# Mutating a nanobody against an anti-sigma factor antagonist

The target is an anti-sigma factor antagonist from Bacillota.

Target sequence: MKIEKTVDGTAAMLSLSGSLDALTAGELEAAVAALGEGITDLVLDLEKLEYVSSAGLRQFALAQRRMAGKGSFSLVRVPAFVRDVLTMTGLINHMEVLG

Starting nanobody: QVQLQESGGGLVQAGGSLRLSCAASGTISSIDGYGWYRQAPGKEREFVAAIVRDDMKFYADSVKGRFTISRDNAKNTVYLQMNSLKPEDTAVYYCAVLVRDRVTGRVTLYWGQGTQVTVSS

This is the structural model for those sequences.
Amino acid sequence: MKIEKTVDGTAAMLSLSGSLDALTAGELEAAVAALGEGITDLVLDLEKLEYVSSAGLRQFALAQRRMAGKGSFSLVRVPAFVRDVLTMTGLINHMEVLG
Amino acid sequence: QVQLQESGGGLVQAGGSLRLSCAASGTISSIDGYGWYRQAPGKEREFVAAIVRDDMKFYADSVKGRFTISRDNAKNTVYLQMNSLKPEDTAVYYCAVLVRDRVTGRVTLYWGQGTQVTVSS
């Protein structure tokens, strides 16, 4: 899996490419953990995400929980299959999904 | 309108198996996926399993390795094979269909009436 980070002030965007699964979930976890304390707003750009497993969904939930009380967490450019699984698991109710 | 009919529930001993079926009927324009959910007495309804486009499957951690979701597109039917059942699997099981409105793009879950699964120790 490929993760590209862009920082603008207190906001960070992580752009995910490839598969987010049990083998790669640690990569996302590490990227979120490496964000500086000055980052209050986290955006995950999912345009190039090709697969997500339950382990991957857990990392979205952990990232949301990490940003709770600091600022915001949102998903952008969400592929249809990801949106469908977020809807069916109920996770969409705990996340801000933009476009 | 979409109607869903669950079947296959019942009473089973711990360690046993059941296969749930759910047939969708009515005006079905675009289906993004099917799901199974359950609600135990005094608890909130929880996600169990989903199957979406390209037969991509998702399971709650509590059932992974024991339950298998599948579907038959020709019959608009989704199945849940439940193996190695435990007393904590006792619940009303609901199927659902995720339908996309072709005009607005909005998605909605339509729900079945539920079928009781009881697992005795």

The target's site comprises a loop from Glu50 to Ser53 and helical residues including Ser54, Leu57, Phe81, Asp84, Val85, Met88 and Thr89. Numbering runs sequentially along each chain, not by an antibody scheme. All structures and outcomes here are computed, not measured.

Each candidate is made from the best design so far and compared with it. Residues belong to the binder unless marked as the target's.

## 1. L98F

Leu98 in CDR3 rests against target Asp84 and Met88. Does L98F improve affinity?

Prediction: No, poorer affinity. No reliable pose emerges, perhaps because the ring is too bulky here. Leucine stays.

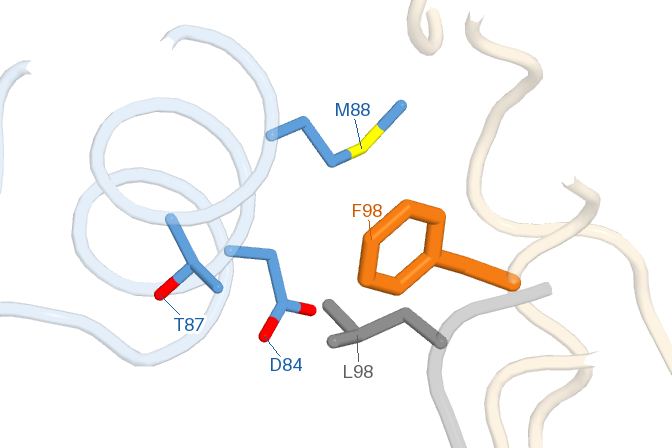
L98F near target Asp84, Thr87 and Met88, with the old side chain gray, the new one orange and target residues blue. Throughout, dashed lines are the polar contacts of just the one model drawn; the discussion ignores those that don't recur across predictions.

## 2. G33A+D54K+T104S

Gly33 in CDR1 grazes target Met88, while Asp54 and Thr104 make no lasting contact. What is the expected effect of G33A+D54K+T104S?

Prediction: Expected to enhance binding greatly, so all three are kept. Ala33 settles against target Met88, and binder Val52 gains contact with target Asp84, Val85 and Met88. Lys54 and Ser104 stay off the interface. The added methyl plausibly fills a gap, but no mutation can be credited alone.

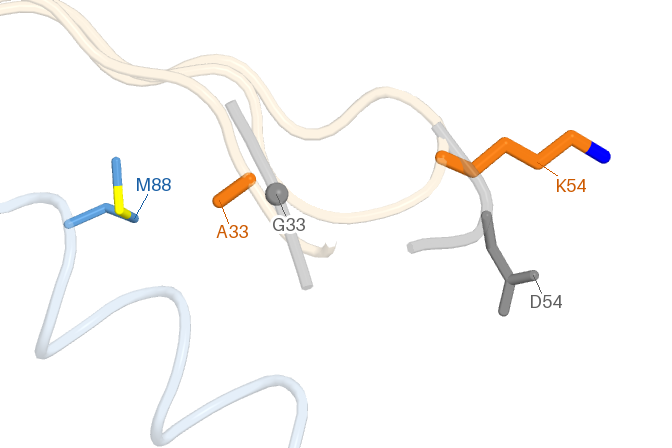
G33A and D54K, with target Met88.

## 3. V103Y+R106N

Val103 and Arg106 in CDR3 have no steady contact with the target. Would V103Y+R106N make the binder better?

Prediction: Probably, yes, and both are carried forward. Neither new residue engages the target, so contacts do not explain the gain.

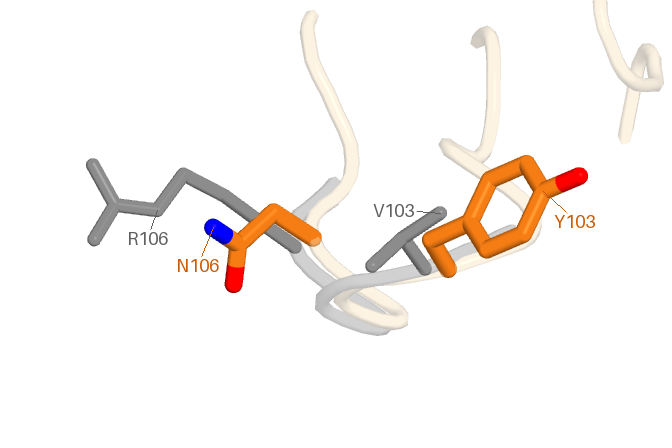
V103Y and R106N, with no target residue close enough to draw.

## 4. L98W

Leu98 still lies against target Asp84 and Met88. Does L98W raise affinity?

Prediction: No, much poorer affinity, with no dependable pose. As with phenylalanine, a large ring probably fits badly. The mutation is dropped.

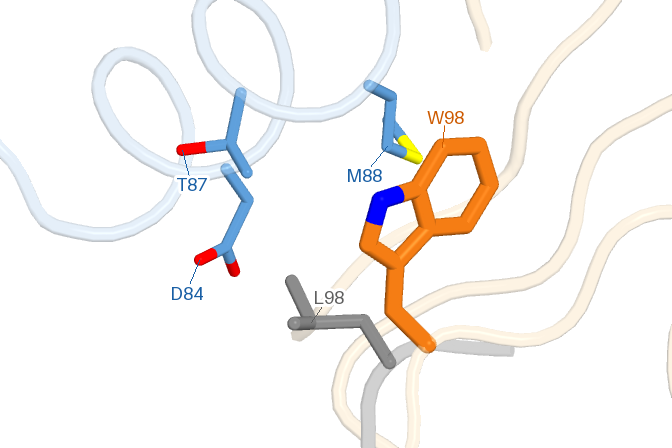
L98W near target Asp84, Thr87 and Met88.

## 5. L98S

How is binding expected to respond to L98S, a small polar replacement for the leucine touching target Asp84 and Met88?

Prediction: Expected to diminish sharply, so leucine stays. Ser98 only brushes target Met88. Ala50 gains contact with that methionine, but binder Val52 loses it, and Tyr37 loses a hydrogen bond to the backbone of target Gly90. The position seems to need nonpolar bulk of about leucine's size.

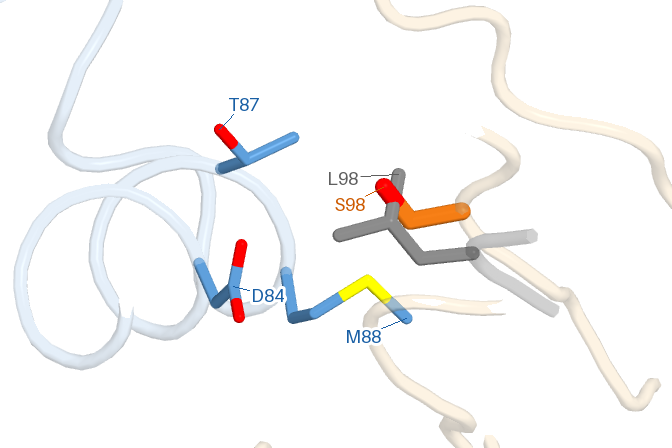
L98S near target Asp84, Thr87 and Met88.

## 6. D32V

Asp32 in CDR1 sits against target Asp84, putting like charges together. Would D32V help?

Prediction: Probably not; it looks unchanged, and Asp32 stays. Val32 hardly reaches target Asp84, while Leu98 picks up target Thr87. Either the repulsion costs little or lost packing offsets its removal.

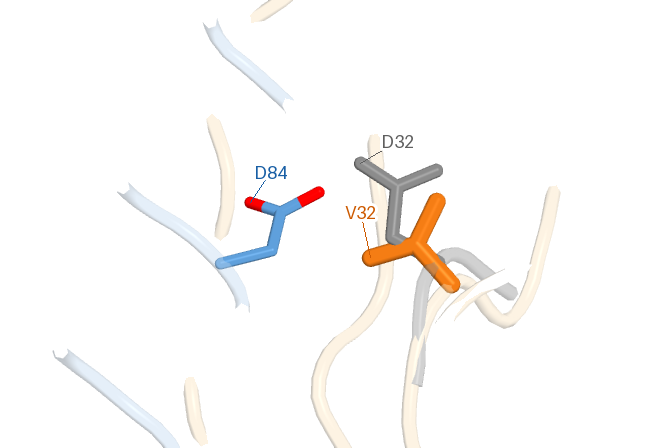
D32V beside target Asp84.

## 7. R53E

Arg53 in CDR2 leans on target Phe81 and forms a salt bridge with target Asp84. Does R53E give better affinity?

Prediction: No, far poorer affinity, and it is discarded. The pose becomes uncertain. Reversing the charge likely turns attraction to that aspartate into repulsion.

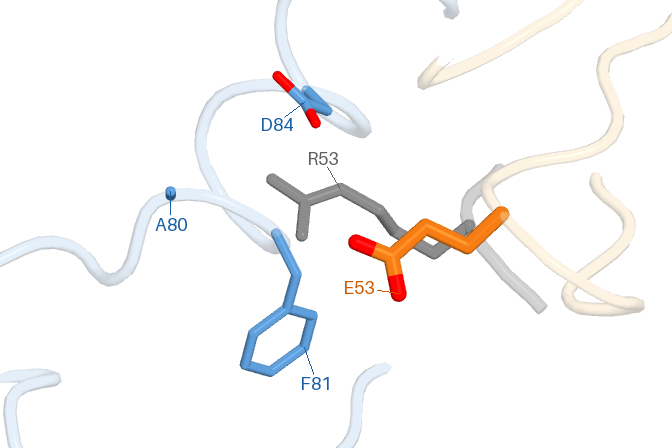
R53E laid onto the earlier pose, near target Ala80, Phe81 and Asp84.

## 8. R53N+L98T+R100I

Arg53 and Arg100 both form salt bridges with target Asp84. Arg53 also touches target Phe81, and Leu98 meets target Asp84 and Met88. What should R53N+L98T+R100I do?

Prediction: Expected to diminish binding greatly; none is kept. No trustworthy pose is found. Removing the positive charges and shrinking the leucine could each contribute.

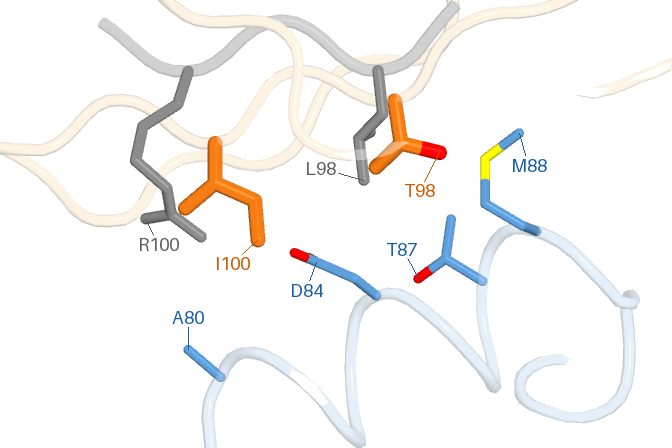
L98T and R100I laid onto the earlier pose, near target Asp84, Thr87 and Met88.

## 9. A33N+Y34L+Y59F

Ala33 presses on target Met88, Tyr34 skims it, and Tyr59 skims target Ser54. Would A33N+Y34L+Y59F be an improvement?

Prediction: Probably not; it looks worse and is set aside. Asn33 keeps the methionine contact and hydrogen-bonds to target Asp84, Leu34 remains marginal, and Phe59 has no steady contact. Asp32 leaves target Asp84, and Tyr37 loses its bond to target Gly90. The new hydrogen bond apparently cannot offset the other changes.

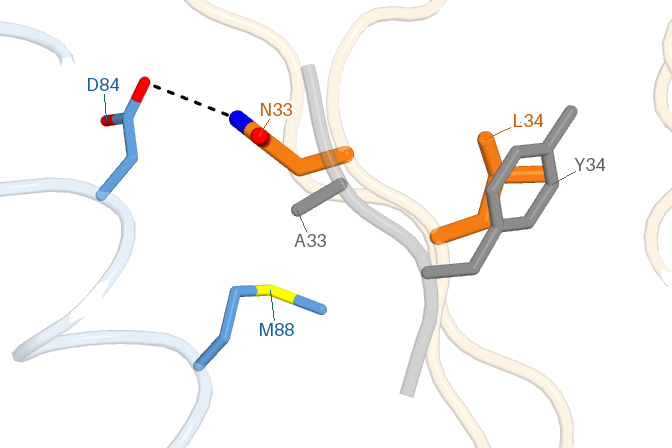
A33N and Y34L near target Asp84 and Met88.

## 10. F58V

Phe58 in CDR2 covers target Val52, Ser53, Ser54, Leu57, Val85 and Thr89. Does F58V strengthen affinity?

Prediction: No, much poorer affinity, so phenylalanine stays. Val58 reaches only target Val85, and Arg100 loses its salt bridge despite small contact gains elsewhere. Valine is probably too short to span this patch.

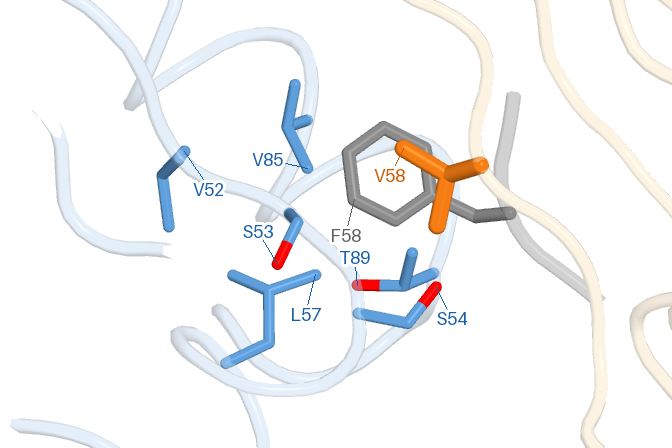
F58V facing target Ser54, Leu57, Val85 and Thr89.

## 11. A33I

Ala33 lies against target Met88. What effect is expected from A33I?

Prediction: Expected to diminish binding severely, leaving no reliable pose. The space probably accommodates a methyl but not a larger, branched group. Alanine stays.

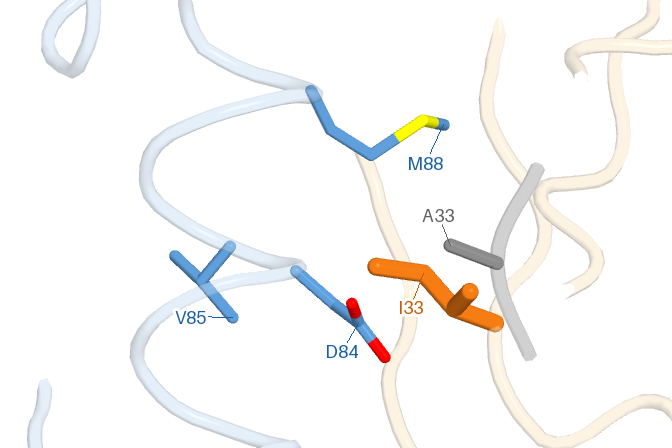
A33I near target Asp84, Val85 and Met88.

## 12. G35I

Gly35 in CDR1 just reaches target Met88. Would G35I improve the binder?

Prediction: Probably not; it looks far worse and is dropped. The binder has no convincing placement. Isoleucine may take up room that the target's methionine needs.

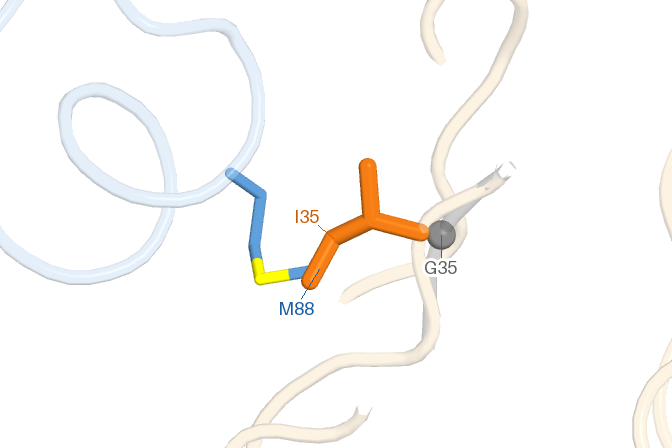
G35I laid onto the earlier pose, beside target Met88.

## 13. L109I

Leu109 in CDR3 contacts target Met88. Does L109I give better affinity?

Prediction: Yes, better affinity, and it is kept. Ile109 only grazes target Thr87. Asp32 and binder Val52 stop resting on target Asp84, and Tyr37 loses its bond to target Gly90. These losses leave the gain unexplained.

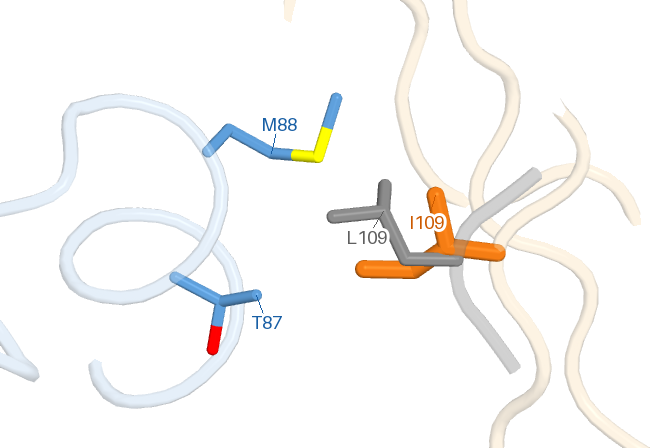
L109I near target Thr87 and Met88.

## 14. M56F

Met56 in CDR2 nestles against target Tyr51 and Phe81. How should M56F affect binding?

Prediction: Expected to diminish it greatly, so methionine stays. Phe56 touches the same residues, so contacts alone give no explanation. A flexible chain may fit these aromatics better than a rigid ring.

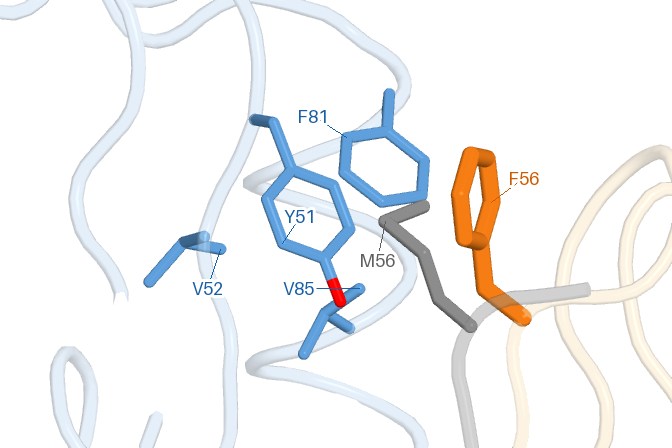
M56F near target Tyr51, Val52, Phe81 and Val85.

## 15. Y34R+F58W+L98M

Tyr34 brushes target Met88, Phe58 spans the target's patch around Leu57 and Val85, and Leu98 meets target Asp84 and Met88. Would Y34R+F58W+L98M help?

Prediction: Probably not; it looks far worse, with no settled pose, and all three are discarded. Tryptophan may overfill the patch, but the other mutations could equally be responsible.

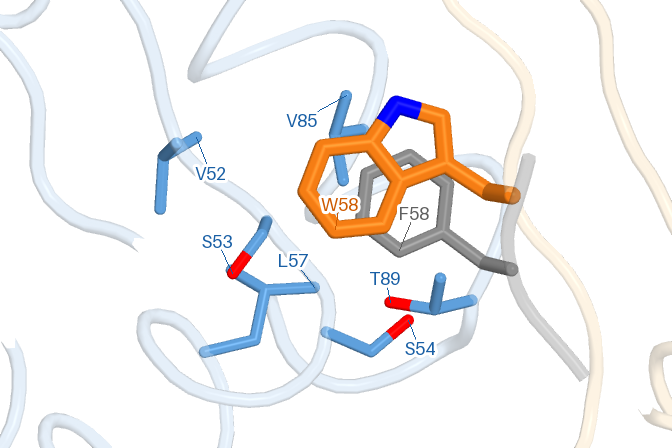
F58W facing target Ser54, Leu57, Val85 and Thr89.

## 16. S30R

Ser30 in CDR1 makes no lasting target contact. Does S30R improve affinity?

Prediction: Yes, better affinity, and it is carried forward. Arg30 also stays off the target, and Asp61 loses a salt bridge with target Arg58. Direct contacts do not account for the gain.

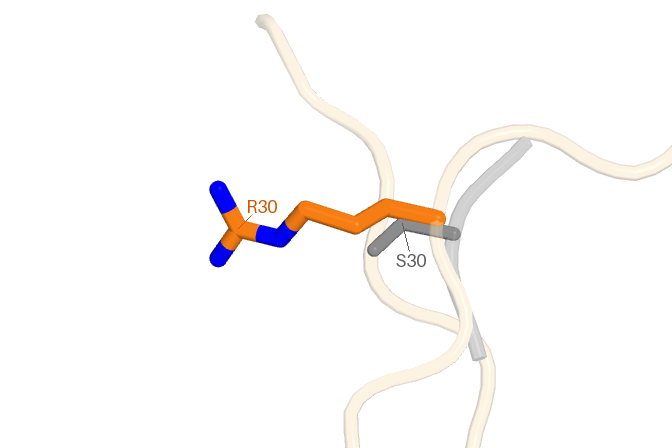
S30R, with no target residue close enough to draw.

## 17. F58N

Phe58 lies across target Ser53, Ser54, Leu57, Val85 and Thr89. What is expected of F58N?

Prediction: Expected to diminish binding sharply, so it is dropped. The binder adopts a different pose, with Asn58 skimming target Thr87 through Gly90 and Asn93. As with valine, losing the broad ring probably removes an anchor.

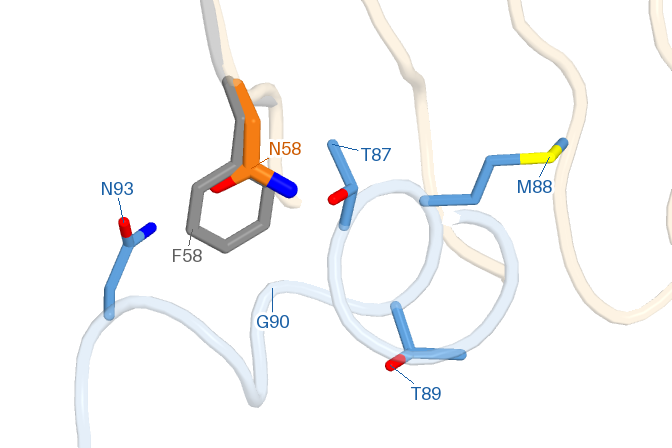
F58N near target Thr87, Met88, Thr89, Gly90 and Asn93, with the old binder laid onto the new pose.

## 18. Y34F+A50L+L98Y

Tyr34 and Ala50 lightly touch target Met88, while Leu98 rests on it and on target Asp84. Would Y34F+A50L+L98Y make a better binder?

Prediction: Probably not; it looks far worse and is not kept. No dependable pose appears. Crowding around the methionine would fit the earlier results with rings at position 98, though no mutation is isolated here.

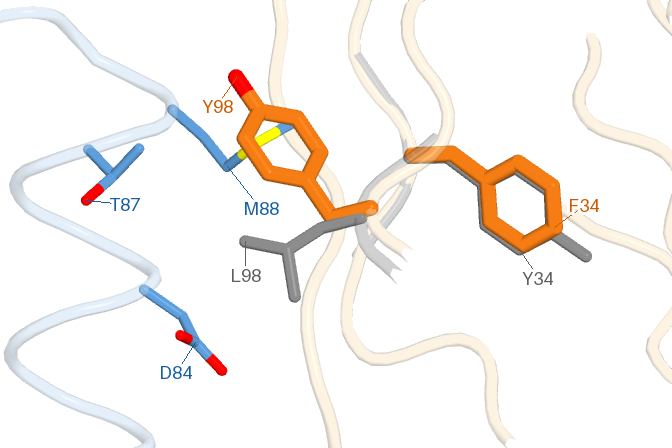
L98Y and Y34F laid onto the earlier pose, near target Asp84, Thr87 and Met88.

## 19. R53K+F58I+R100N

Arg53 touches target Phe81, Phe58 covers the target's patch around Leu57, and Arg100 pairs with target Asp84. Does R53K+F58I+R100N raise affinity?

Prediction: No, far poorer affinity, and the set is discarded. The pose is again uncertain. Losing the ring and the salt bridge are plausible causes, but cannot be separated from the lysine's effect.

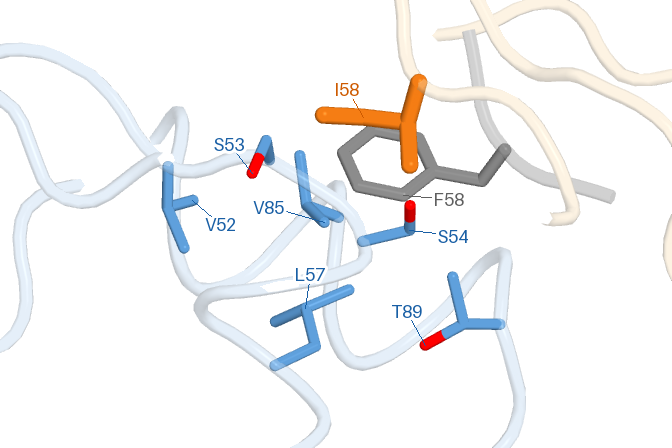
F58I facing target Ser54, Leu57, Val85 and Thr89.

## What the predictions favor

The best design overall is candidate 16, carrying S30R+G33A+D54K+V103Y+T104S+R106N+L109I. It is predicted to bind far better than the start, with a confidently modelled interface.

Final sequence: QVQLQESGGGLVQAGGSLRLSCAASGTISRIDAYGWYRQAPGKEREFVAAIVRKDMKFYADSVKGRFTISRDNAKNTVYLQMNSLKPEDTAVYYCAVLVRDRYSGNVTIYWGQGTQVTVSS

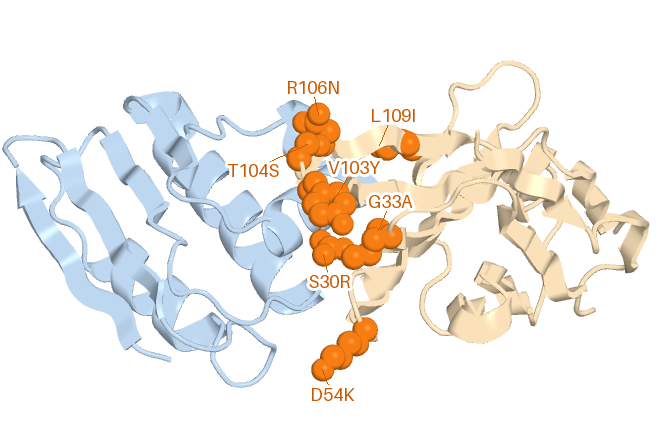
The final complex, with the target pale blue, the binder pale orange and side chains that differ from the start as orange spheres.

The predictions favor a close nonpolar fit around target Met88, supplied by Ala33, Phe47 and Leu98, with Tyr37 hydrogen-bonding to the methionine's backbone. Positions 33 and 35 do best small, and position 98 prefers leucine to both aromatic rings and serine.

In CDR2, they favor Phe58 across target Ser53, Ser54, Leu57, Val85 and Thr89, and flexible Met56 against target Tyr51, Val52 and Phe81. Binder Val52 adds contact with target Val85.

Positive charge appears to suit the surroundings of target Asp84. Arg100 forms the final salt bridge, while Arg53 rests on target Phe81. Removing nearby Asp32 brings no predicted benefit.

The changes to avoid are added bulk around target Met88, a ring at position 56, a smaller residue at 58 and a negative charge at 53. Most retained mutations lie at the interface's edge or beyond, so those positions merit exploring, even though contacts do not explain their predicted gains.